A nanobody against an actinomycete methyltransferase

The target is a methyltransferase family protein from Actinomycetes, and the sequence used here may be one domain of it. The site spans a helix, a neighbouring strand and the loops and short helical turn that follow. The binder is a nanobody of 116 residues, numbered sequentially along the chain rather than by an antibody scheme. All structures and effects on binding are computed, so they are presumably reasonable guesses, but none is a measurement.

Target sequence: MQPAHAEAGAIRGRVLDAGCGTGEHTLMAAGLGLDATGIDLASRALRTAEDKARVRGRTARFLRYDARELATFSEQFDTALDCGLFHVLGGEVRTAYVAGLRTVLRSGRRCFLLCISDRERGDWGTVHRASRSDVEAAFSDGWRIDSVEPSAIHLIGDPGHVEAWLVALTRT

Starting nanobody: EVQLVESGGGLVQAGGSLRLSCAASGSISGIYFAGWYRQAPGKQRVVVASISSSGFALYSNSVKGRFTISRDNAKNTVYLQMNSLKPEDTAVYYCWLDDDDDVEYWGQGTQVTVSS

Predicted starting complex, target first:
Amino acid sequence: MQPAHAEAGAIRGRVLDAGCGTGEHTLMAAGLGLDATGIDLASRALRTAEDKARVRGRTARFLRYDARELATFSEQFDTALDCGLFHVLGGEVRTAYVAGLRTVLRSGRRCFLLCISDRERGDWGTVHRASRSDVEAAFSDGWRIDSVEPSAIHLIGDPGHVEAWLVALTRT
Amino acid sequence: EVQLVESGGGLVQAGGSLRLSCAASGSISGIYFAGWYRQAPGKQRVVVASISSSGFALYSNSVKGRFTISRDNAKNTVYLQMNSLKPEDTAVYYCWLDDDDDVEYWGQGTQVTVSS
């Protein structure tokens, strides 16, 4: 779990976990008593997330949905979480995704994003490392960047961690 | 081997209704996730609706309130009830599903044409 995202009061209301994977952040939000929805394209990961919800006694919604099509999404949210989805997207696909996040949040609502940073020296395949200026450019239209903090992504079962940016955003 | 077969498409006047069905041509282990996409001429395929294992459904803005996705687990069949149809709904409609063994299936598509 990413501790900075779990701070009391920072994540509130109806929560969308975009690219939720096995649902750790979705279930963290549900554990805070929030209305949490996780979306992902990986059905096996979503099955694991639903099993974890049952075992932990938590209620959350999981659905197979392409986050790149968030602009057509029929629901609105108060908080959006992105833990590792942004950095696997590039180019026009990333631009469409960021626009979609803006669409599902009303003005004044927030997004918290964790992405691999340009300070990371390891080889992580096809992910797109981001500089602070890459983040600023990606969220230049329709967003206020509240903070960009050095952070880490901790790998289950692996040594060490991955250098990351923790980004707090407000939809304007 | 196993394919999804859509049915229920056709020509309908604006304001009318259609019910699409999607069933496997053979045996599947069940329905875990399912959904519908549509593709209008010259456009990319886009999401219409998705439904989860628990029956939670989500719709695109363009169809919410008019379309209803549903599933019959006993028949391993997915449906799309389409009401208040508009010319803009004209497209080939494709169903997909993931079965209980995480095997993904897609249909060949069924044409829906809404005349004004």

On the target, the helix presents S43, R44, L46, R47 and E50, the strand runs from R61 to R64, and the stretch from Y65 to E75 completes the site. In the starting model, the binder's CDR1 lies against the helix, its CDR2 follows the strand, and its acidic CDR3 faces the target's R44, R47 and R64. Each mutant is made from, and compared with, the best design so far, called the parent sequence.

Mutant 1. The binder changes from F to Q at position 56 in CDR2, and from D to E at 99 and D to R at 100 in CDR3. The result is a predicted loss. F56 rests against the target's T37, R61 and L63, whereas Q56 keeps only R61. The backbone hydrogen bonds from positions 99 and 100 to the target's R47 disappear, and the binder's Y32, V47 and S50 lose some packing. The loosening is widespread and cannot be assigned to one mutation. The parent sequence stays.

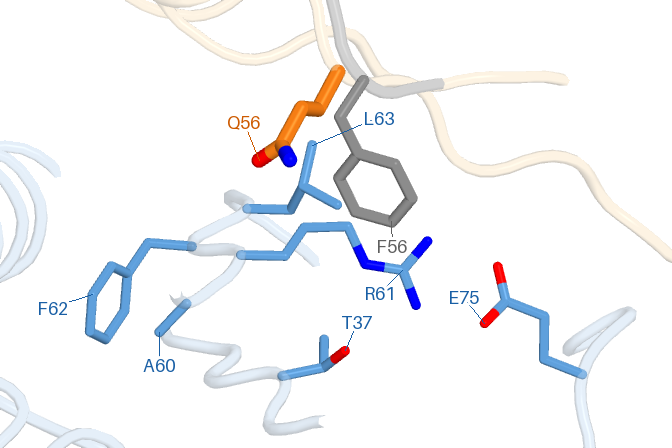
F to Q at position 56 near the target's T37, R61 and L63, with the old side chain in gray, the new one in orange and target residues in blue. In every panel, a dashed line is a polar contact in that particular model; a bond that most other predictions lack is treated as absent in the text.

Mutant 2. CDR2 takes S to T at position 50, S to K at 52 and L to N at 58, while CDR3 takes D to K at 102. The predicted effect is strongly negative, and the mutant is dropped. The binder can no longer be placed reliably, so only the old contacts offer clues. L58 covers the target's hydrophobic L63 and F73, a poor setting for a polar amide. D102 forms a salt bridge with the target's R44, which lysine would be expected to repel.

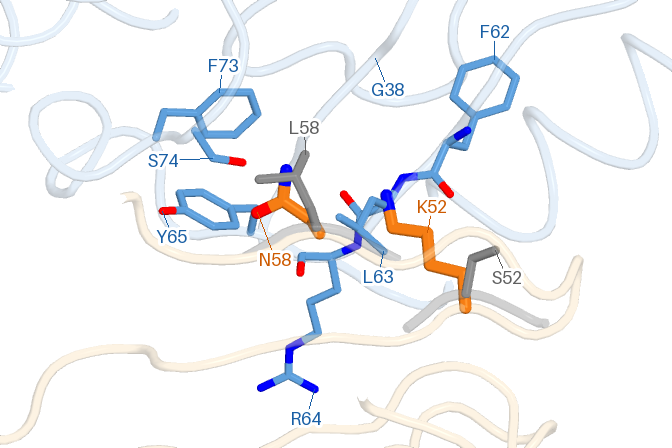
L to N at position 58 and S to K at 52, laid onto the parent's pose near the target's F62, L63 and F73.

Mutant 3. The mutations are Y to G at position 32 in CDR1, S to D at 50, S to N at 52 and D to Y at 99. Together they are expected to hurt badly, and the parent sequence is kept. No dependable binding geometry emerges. In the parent, Y32 lies against the target's R47 and hydrogen-bonds to E50, and the binder's S50 bonds to the backbone of the target's R64. Both sets of contacts are at risk, but their shares of the loss are unknown.

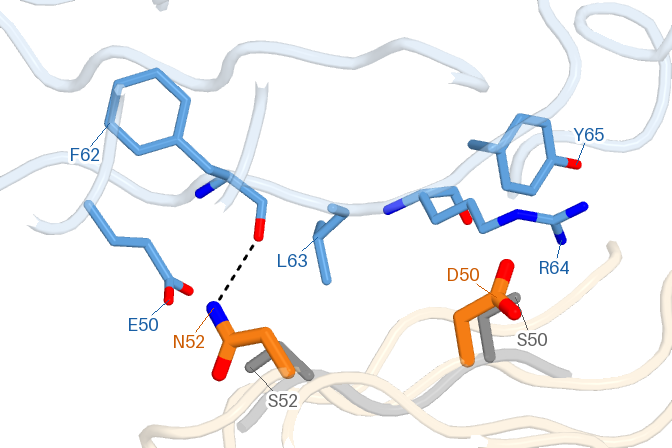
S to N at position 52 and S to D at 50, beside the target's F62, L63 and R64.

Mutant 4. This one combines I to M at position 51, D to A at 98, D to L at 100 and E to D at 104. A large predicted loss follows, and nothing is retained. The placement of the binder becomes uncertain. The parent's D98 hydrogen-bonds to the target's S43 and forms a salt bridge with R64, and alanine can do neither. Removing two acids from a loop that faces arginines is a plausible cause, though neither change is tested alone.

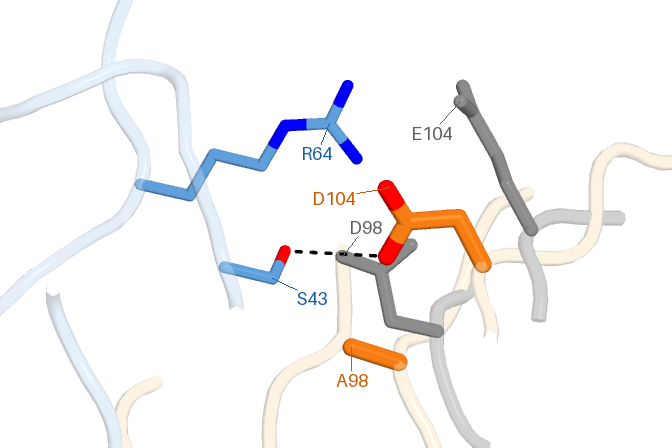
D to A at position 98 and E to D at 104, with the target's S43 and R64.

Mutant 5. CDR1 receives Y to R at position 32 and F to I at 33, and CDR2 receives S to T at 52 and L to F at 58. The combination is predicted to be very damaging and is set aside. There is no trustworthy complex to inspect. The parent's F33 fits among the target's S43, L46 and R64, and a branched isoleucine may not replace its flat ring. R32 would also bring a positive charge close to the target's R47.

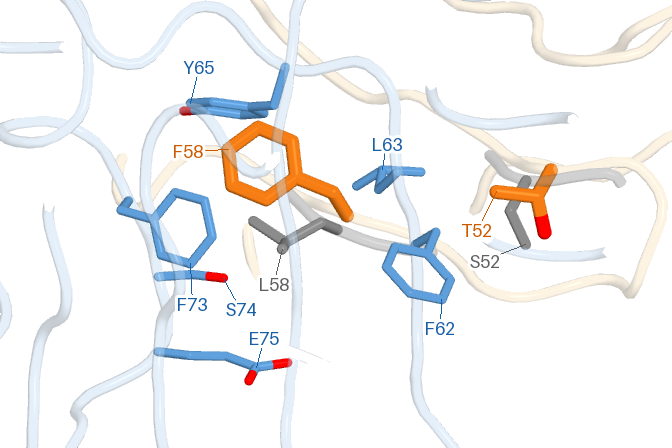
L to F at position 58 and S to T at 52, laid onto the parent's pose near the target's F62, L63 and F73.

Mutant 6. Here the changes are Y to W at position 32, D to E at 100 and E to L at 104. The modelled interface deteriorates, so the parent sequence stands. W32 still lies against the target's R47 and hydrogen-bonds to E50, and E100 keeps the backbone bond to R47. The clearest difference is at 104, where leucine only grazes the target's R64. Loss of the salt bridge there is the likeliest explanation.

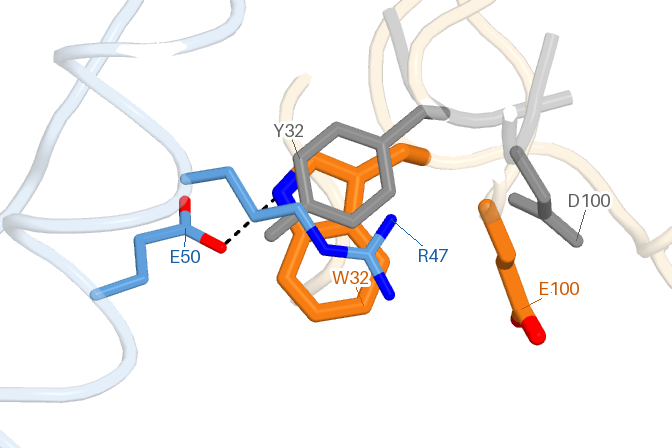
Y to W at position 32 and D to E at 100, next to the target's R47 and E50.

Mutant 7. The only mutation is F to I at position 56. Its predicted effect is negative, and it is not carried forward. The binder's position is no longer well defined. Isoleucine is hydrophobic like phenylalanine, so greasiness alone seems insufficient here. A flat ring may lie better along the side chain of the target's R61.

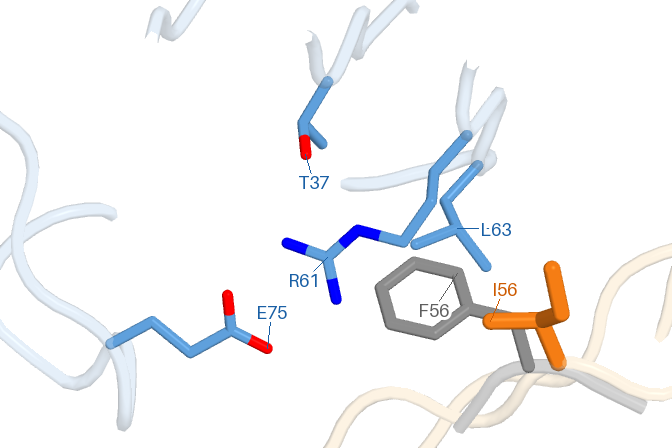
F to I at position 56, with the target's T37, R61 and L63.

Mutant 8. The only mutation is L to V at position 58. This is a predicted gain, and the mutant becomes the parent sequence. Valine keeps leucine's contacts with the target's L63 and F73, and the binder's D98 now also rests against the target's R64. The contacts change too little to explain much. Valine branches at its beta carbon and favors strand geometry, which may steady this part of CDR2.

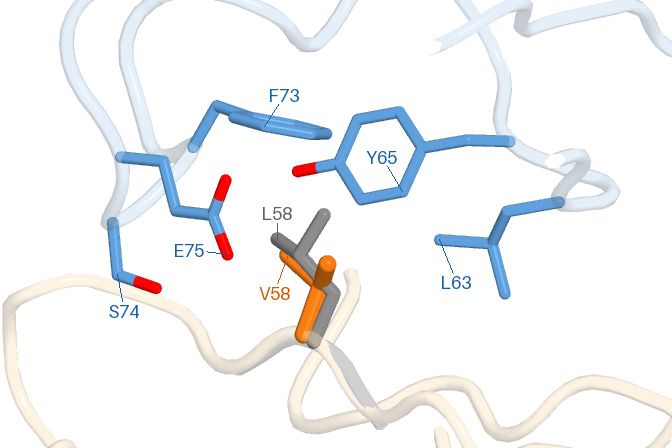
L to V at position 58, among the target's L63, Y65 and F73.

Mutant 9. The mutations are S to D at position 50 and S to N at 52, with W to Y at 96 and D to S at 98 in CDR3. They are expected to hurt, and the parent sequence remains. Several hydrogen bonds appear: N52 to the backbone of the target's F62, Y96 to its S43 and R64, and the binder's Y37 to R64. However, S98 loses the salt bridge with R64 and the bond to S43, and the binder's F56 withdraws from the target's T37 and L63. The new bonds apparently do not repay the lost charge pairing and packing.

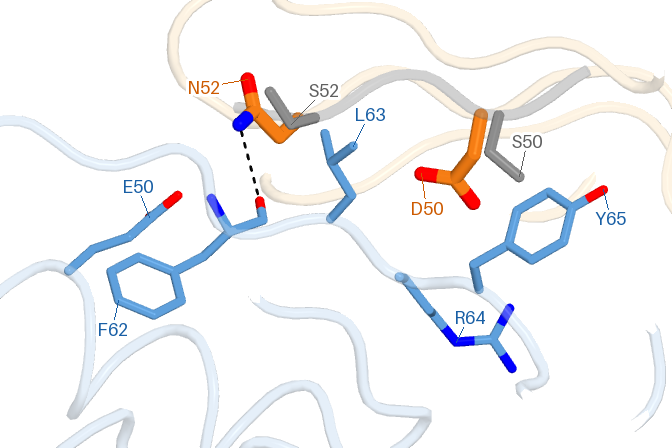
S to N at position 52 and S to D at 50, near the target's F62, L63 and R64.

Mutant 10. CDR2 changes from S to Q at position 54, and CDR3 from E to D at 104. The modelled interface improves, and both mutations enter the parent sequence. Neither residue at 54 makes a lasting contact, while D104 preserves the salt bridge with the target's R64. The binder's D98 gains a salt bridge with the target's R47, although some packing is lost at binder positions 50, 56 and 98. The shorter acid may let CDR3 settle differently among the arginines, but a contribution from Q54 cannot be excluded.

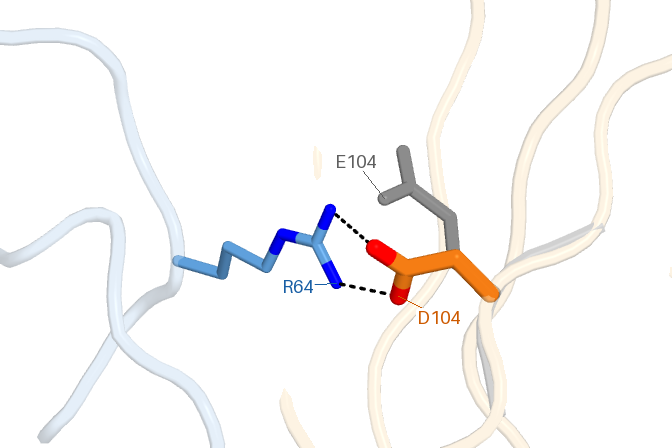
E to D at position 104, with the target's R64.

Mutant 11. A single mutation is made, S to W at position 50. It is predicted to be severely damaging and is discarded. No convincing arrangement of the two proteins is found. The binder's S50 sits close enough to hydrogen-bond to the backbone of the target's R64. Tryptophan removes the hydroxyl and probably needs far more room than is available.

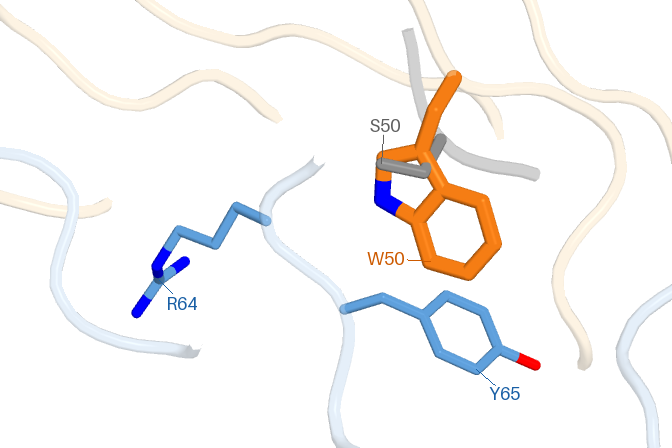
S to W at position 50, beside the target's R64 and Y65.

Mutant 12. The changes are F to E at position 33 and S to V at 52. The predicted loss is large, leaving the parent sequence in place. The model cannot settle on a binding mode. Glutamate might seem a suitable partner for the target's R64, but it replaces a ring that also covers the hydrophobic L46. Valine adds branching where S52 just brushes the target's F62 and L63, so either change could be responsible.

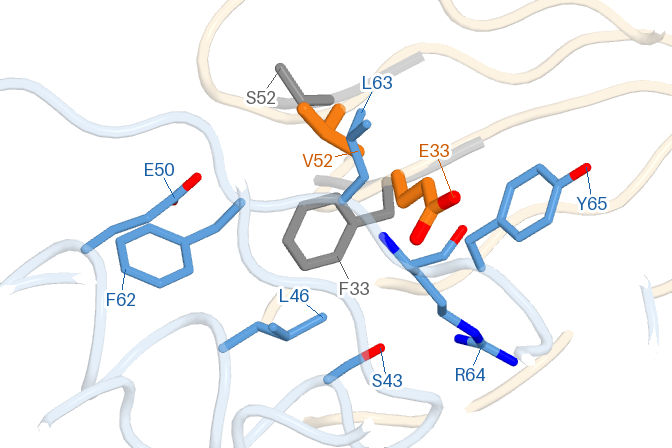
F to E at position 33 and S to V at 52, laid onto the parent's pose near the target's L46, L63 and R64.

Mutant 13. This mutant has F to Q at position 33, S to I at 52 and W to R at 96. The predicted effect is sharply negative, and it goes no further. Again the complex is too uncertain to read. The binder's F33 and W96 both lie against the target's R64, and aromatic faces are good partners for arginine. This mutant removes both rings and puts a like charge in place of one.

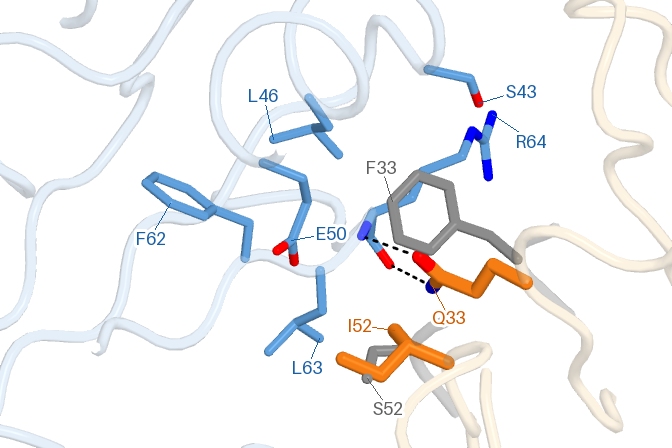
F to Q at position 33 and S to I at 52, with the target's S43, L46, L63 and R64.

Mutant 14. Two CDR2 residues change, S to G at position 52 and A to M at 57. The pair is expected to hurt and is not kept. Position 52 remains at the fringe of the target's F62 and L63, and position 57 at the fringe of E75, so the contacts do not explain the loss. Glycine may make the loop more flexible.

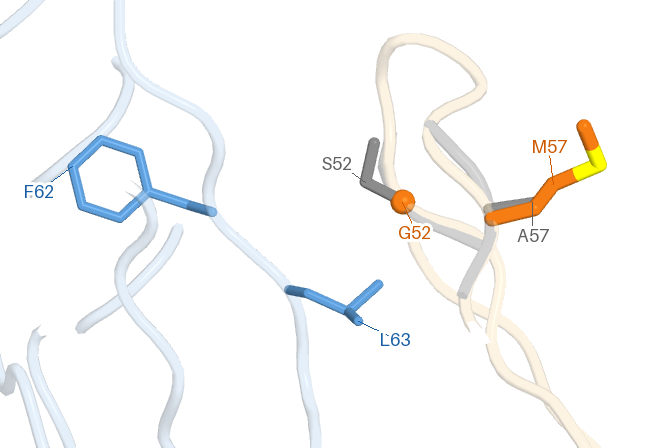
S to G at position 52 and A to M at 57, with the target's F62 and L63.

Mutant 15. The mutations are Y to D at position 32, A to S at 57 and V to I at 58. They are predicted to be advantageous, and all three pass into the parent sequence. D32 gives up tyrosine's hydrogen bond to the target's E50 but forms a salt bridge with R47. I58 keeps the beta branch, covers the target's L63, Y65 and F73, and extends to E75, while S57 stays peripheral. The binder's Q54 now meets the target's E50 and its N61 bonds to the backbone of the target's A71, though D99 loses its backbone bond to R47. Both the charge pair and the fuller packing could contribute.

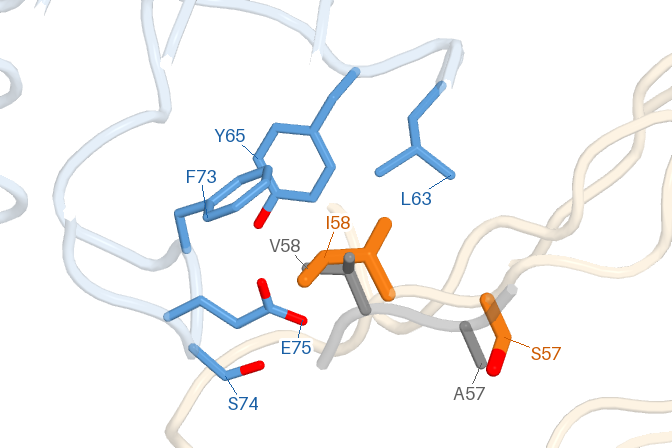
V to I at position 58 and A to S at 57, near the target's L63, Y65, F73 and E75.

Mutant 16. The changes are S to A at position 50 and D to N at 101. The modelled interface deteriorates greatly, and the parent sequence is retained. No reliable placement survives. Alanine cannot supply serine's side-chain hydrogen bond to the backbone of the target's R64, which suggests that small size is not enough at 50. D101 makes only glancing contact with the target's R44, but its charge may matter too.

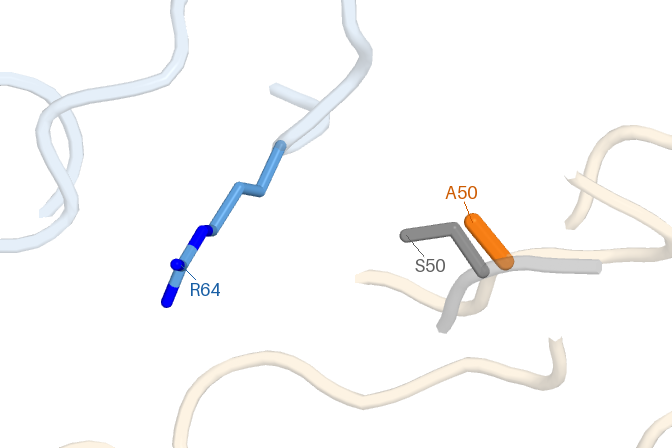
S to A at position 50, with the target's R64.

Mutant 17. The mutations are F to Y at position 33, F to W at 56, D to E at 98 and D to N at 102. The outcome is a large predicted loss, and none is adopted. Although each substitution is conservative, the binding geometry becomes indeterminate. The residues at 33, 56 and 98 all grow, perhaps crowding the target's S43, L46, R61 or R64, and position 102 loses its charge beside the target's R44. These effects cannot be separated.

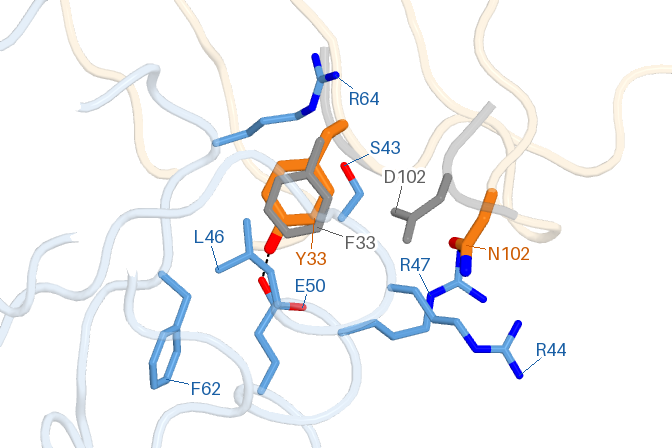
F to Y at position 33 and D to N at 102, near the target's S43, R44, L46 and R47.

Mutant 18. This one carries D to G at position 32, F to H at 56, S to R at 57 and D to K at 100. The predicted effect is positive, and the mutant becomes the parent sequence. H56 keeps a flat ring against the target's R61, and the binder's D99 regains its backbone bond to the target's R47. G32 gives up the salt bridge with R47, however, and R57 and K100 make only marginal contact, so the contacts account poorly for the gain. Glycine at 32 also appears in mutant 3, which suggests that the loss there depends on its companion mutations.

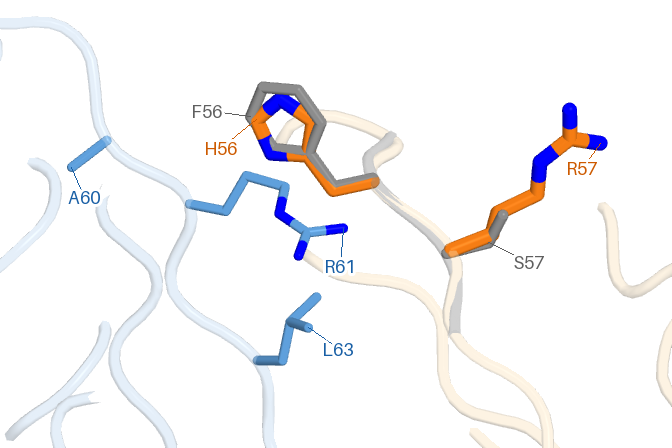
F to H at position 56 and S to R at 57, with the target's A60, R61 and L63.

Mutant 18 is the best design overall, a large predicted gain over the start with a confidently modelled interface. It differs from the starting nanobody at G32, Q54, H56, R57, I58, K100 and D104.

Final nanobody: EVQLVESGGGLVQAGGSLRLSCAASGSISGIGFAGWYRQAPGKQRVVVASISSQGHRIYSNSVKGRFTISRDNAKNTVYLQMNSLKPEDTAVYYCWLDDKDDVDYWGQGTQVTVSS

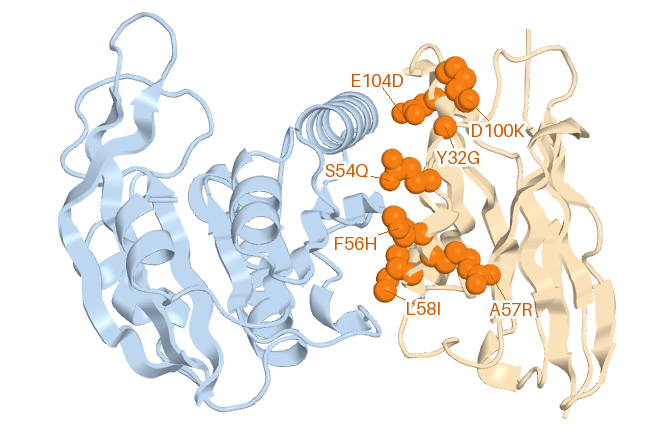
The whole final complex, with the target in pale blue, the binder in pale orange and the side chains that differ from the start as orange spheres.

Against this target, the predictions favor acidic residues in CDR3 facing the arginines. In the final model, the binder's D98 pairs with the target's R47 and hydrogen-bonds to S43, D102 pairs with R44 and R47, and D104 pairs with R64. The binder's F33 and W96 add aromatic packing against R64, with F33 also covering L46. Every mutant that removes the charge at 98, 102 or 104, or alters either ring, is a predicted loss, though always alongside other mutations.

In CDR2, the predictions favor serine at 50 for its bond to the target's backbone, a modest flat ring such as phenylalanine or histidine at 56 against the target's R61, and valine or isoleucine at 58 over the target's L63 and F73. Serine at 52 seems worth keeping despite its slight contact, since no mutant replacing it improves. The binder's V47, Y59 and N61 hold the target's E69 to S74 stretch, largely through backbone hydrogen bonds, and its S53 bonds to the target's E50, but none of these is varied. Positions 32, 57 and 100 appear more permissive and accept very different side chains in improved designs. The changes to avoid, by these predictions, are bulk or loss of the hydroxyl at 50, isoleucine at 56, and loss of the acids and rings that surround the target's arginines.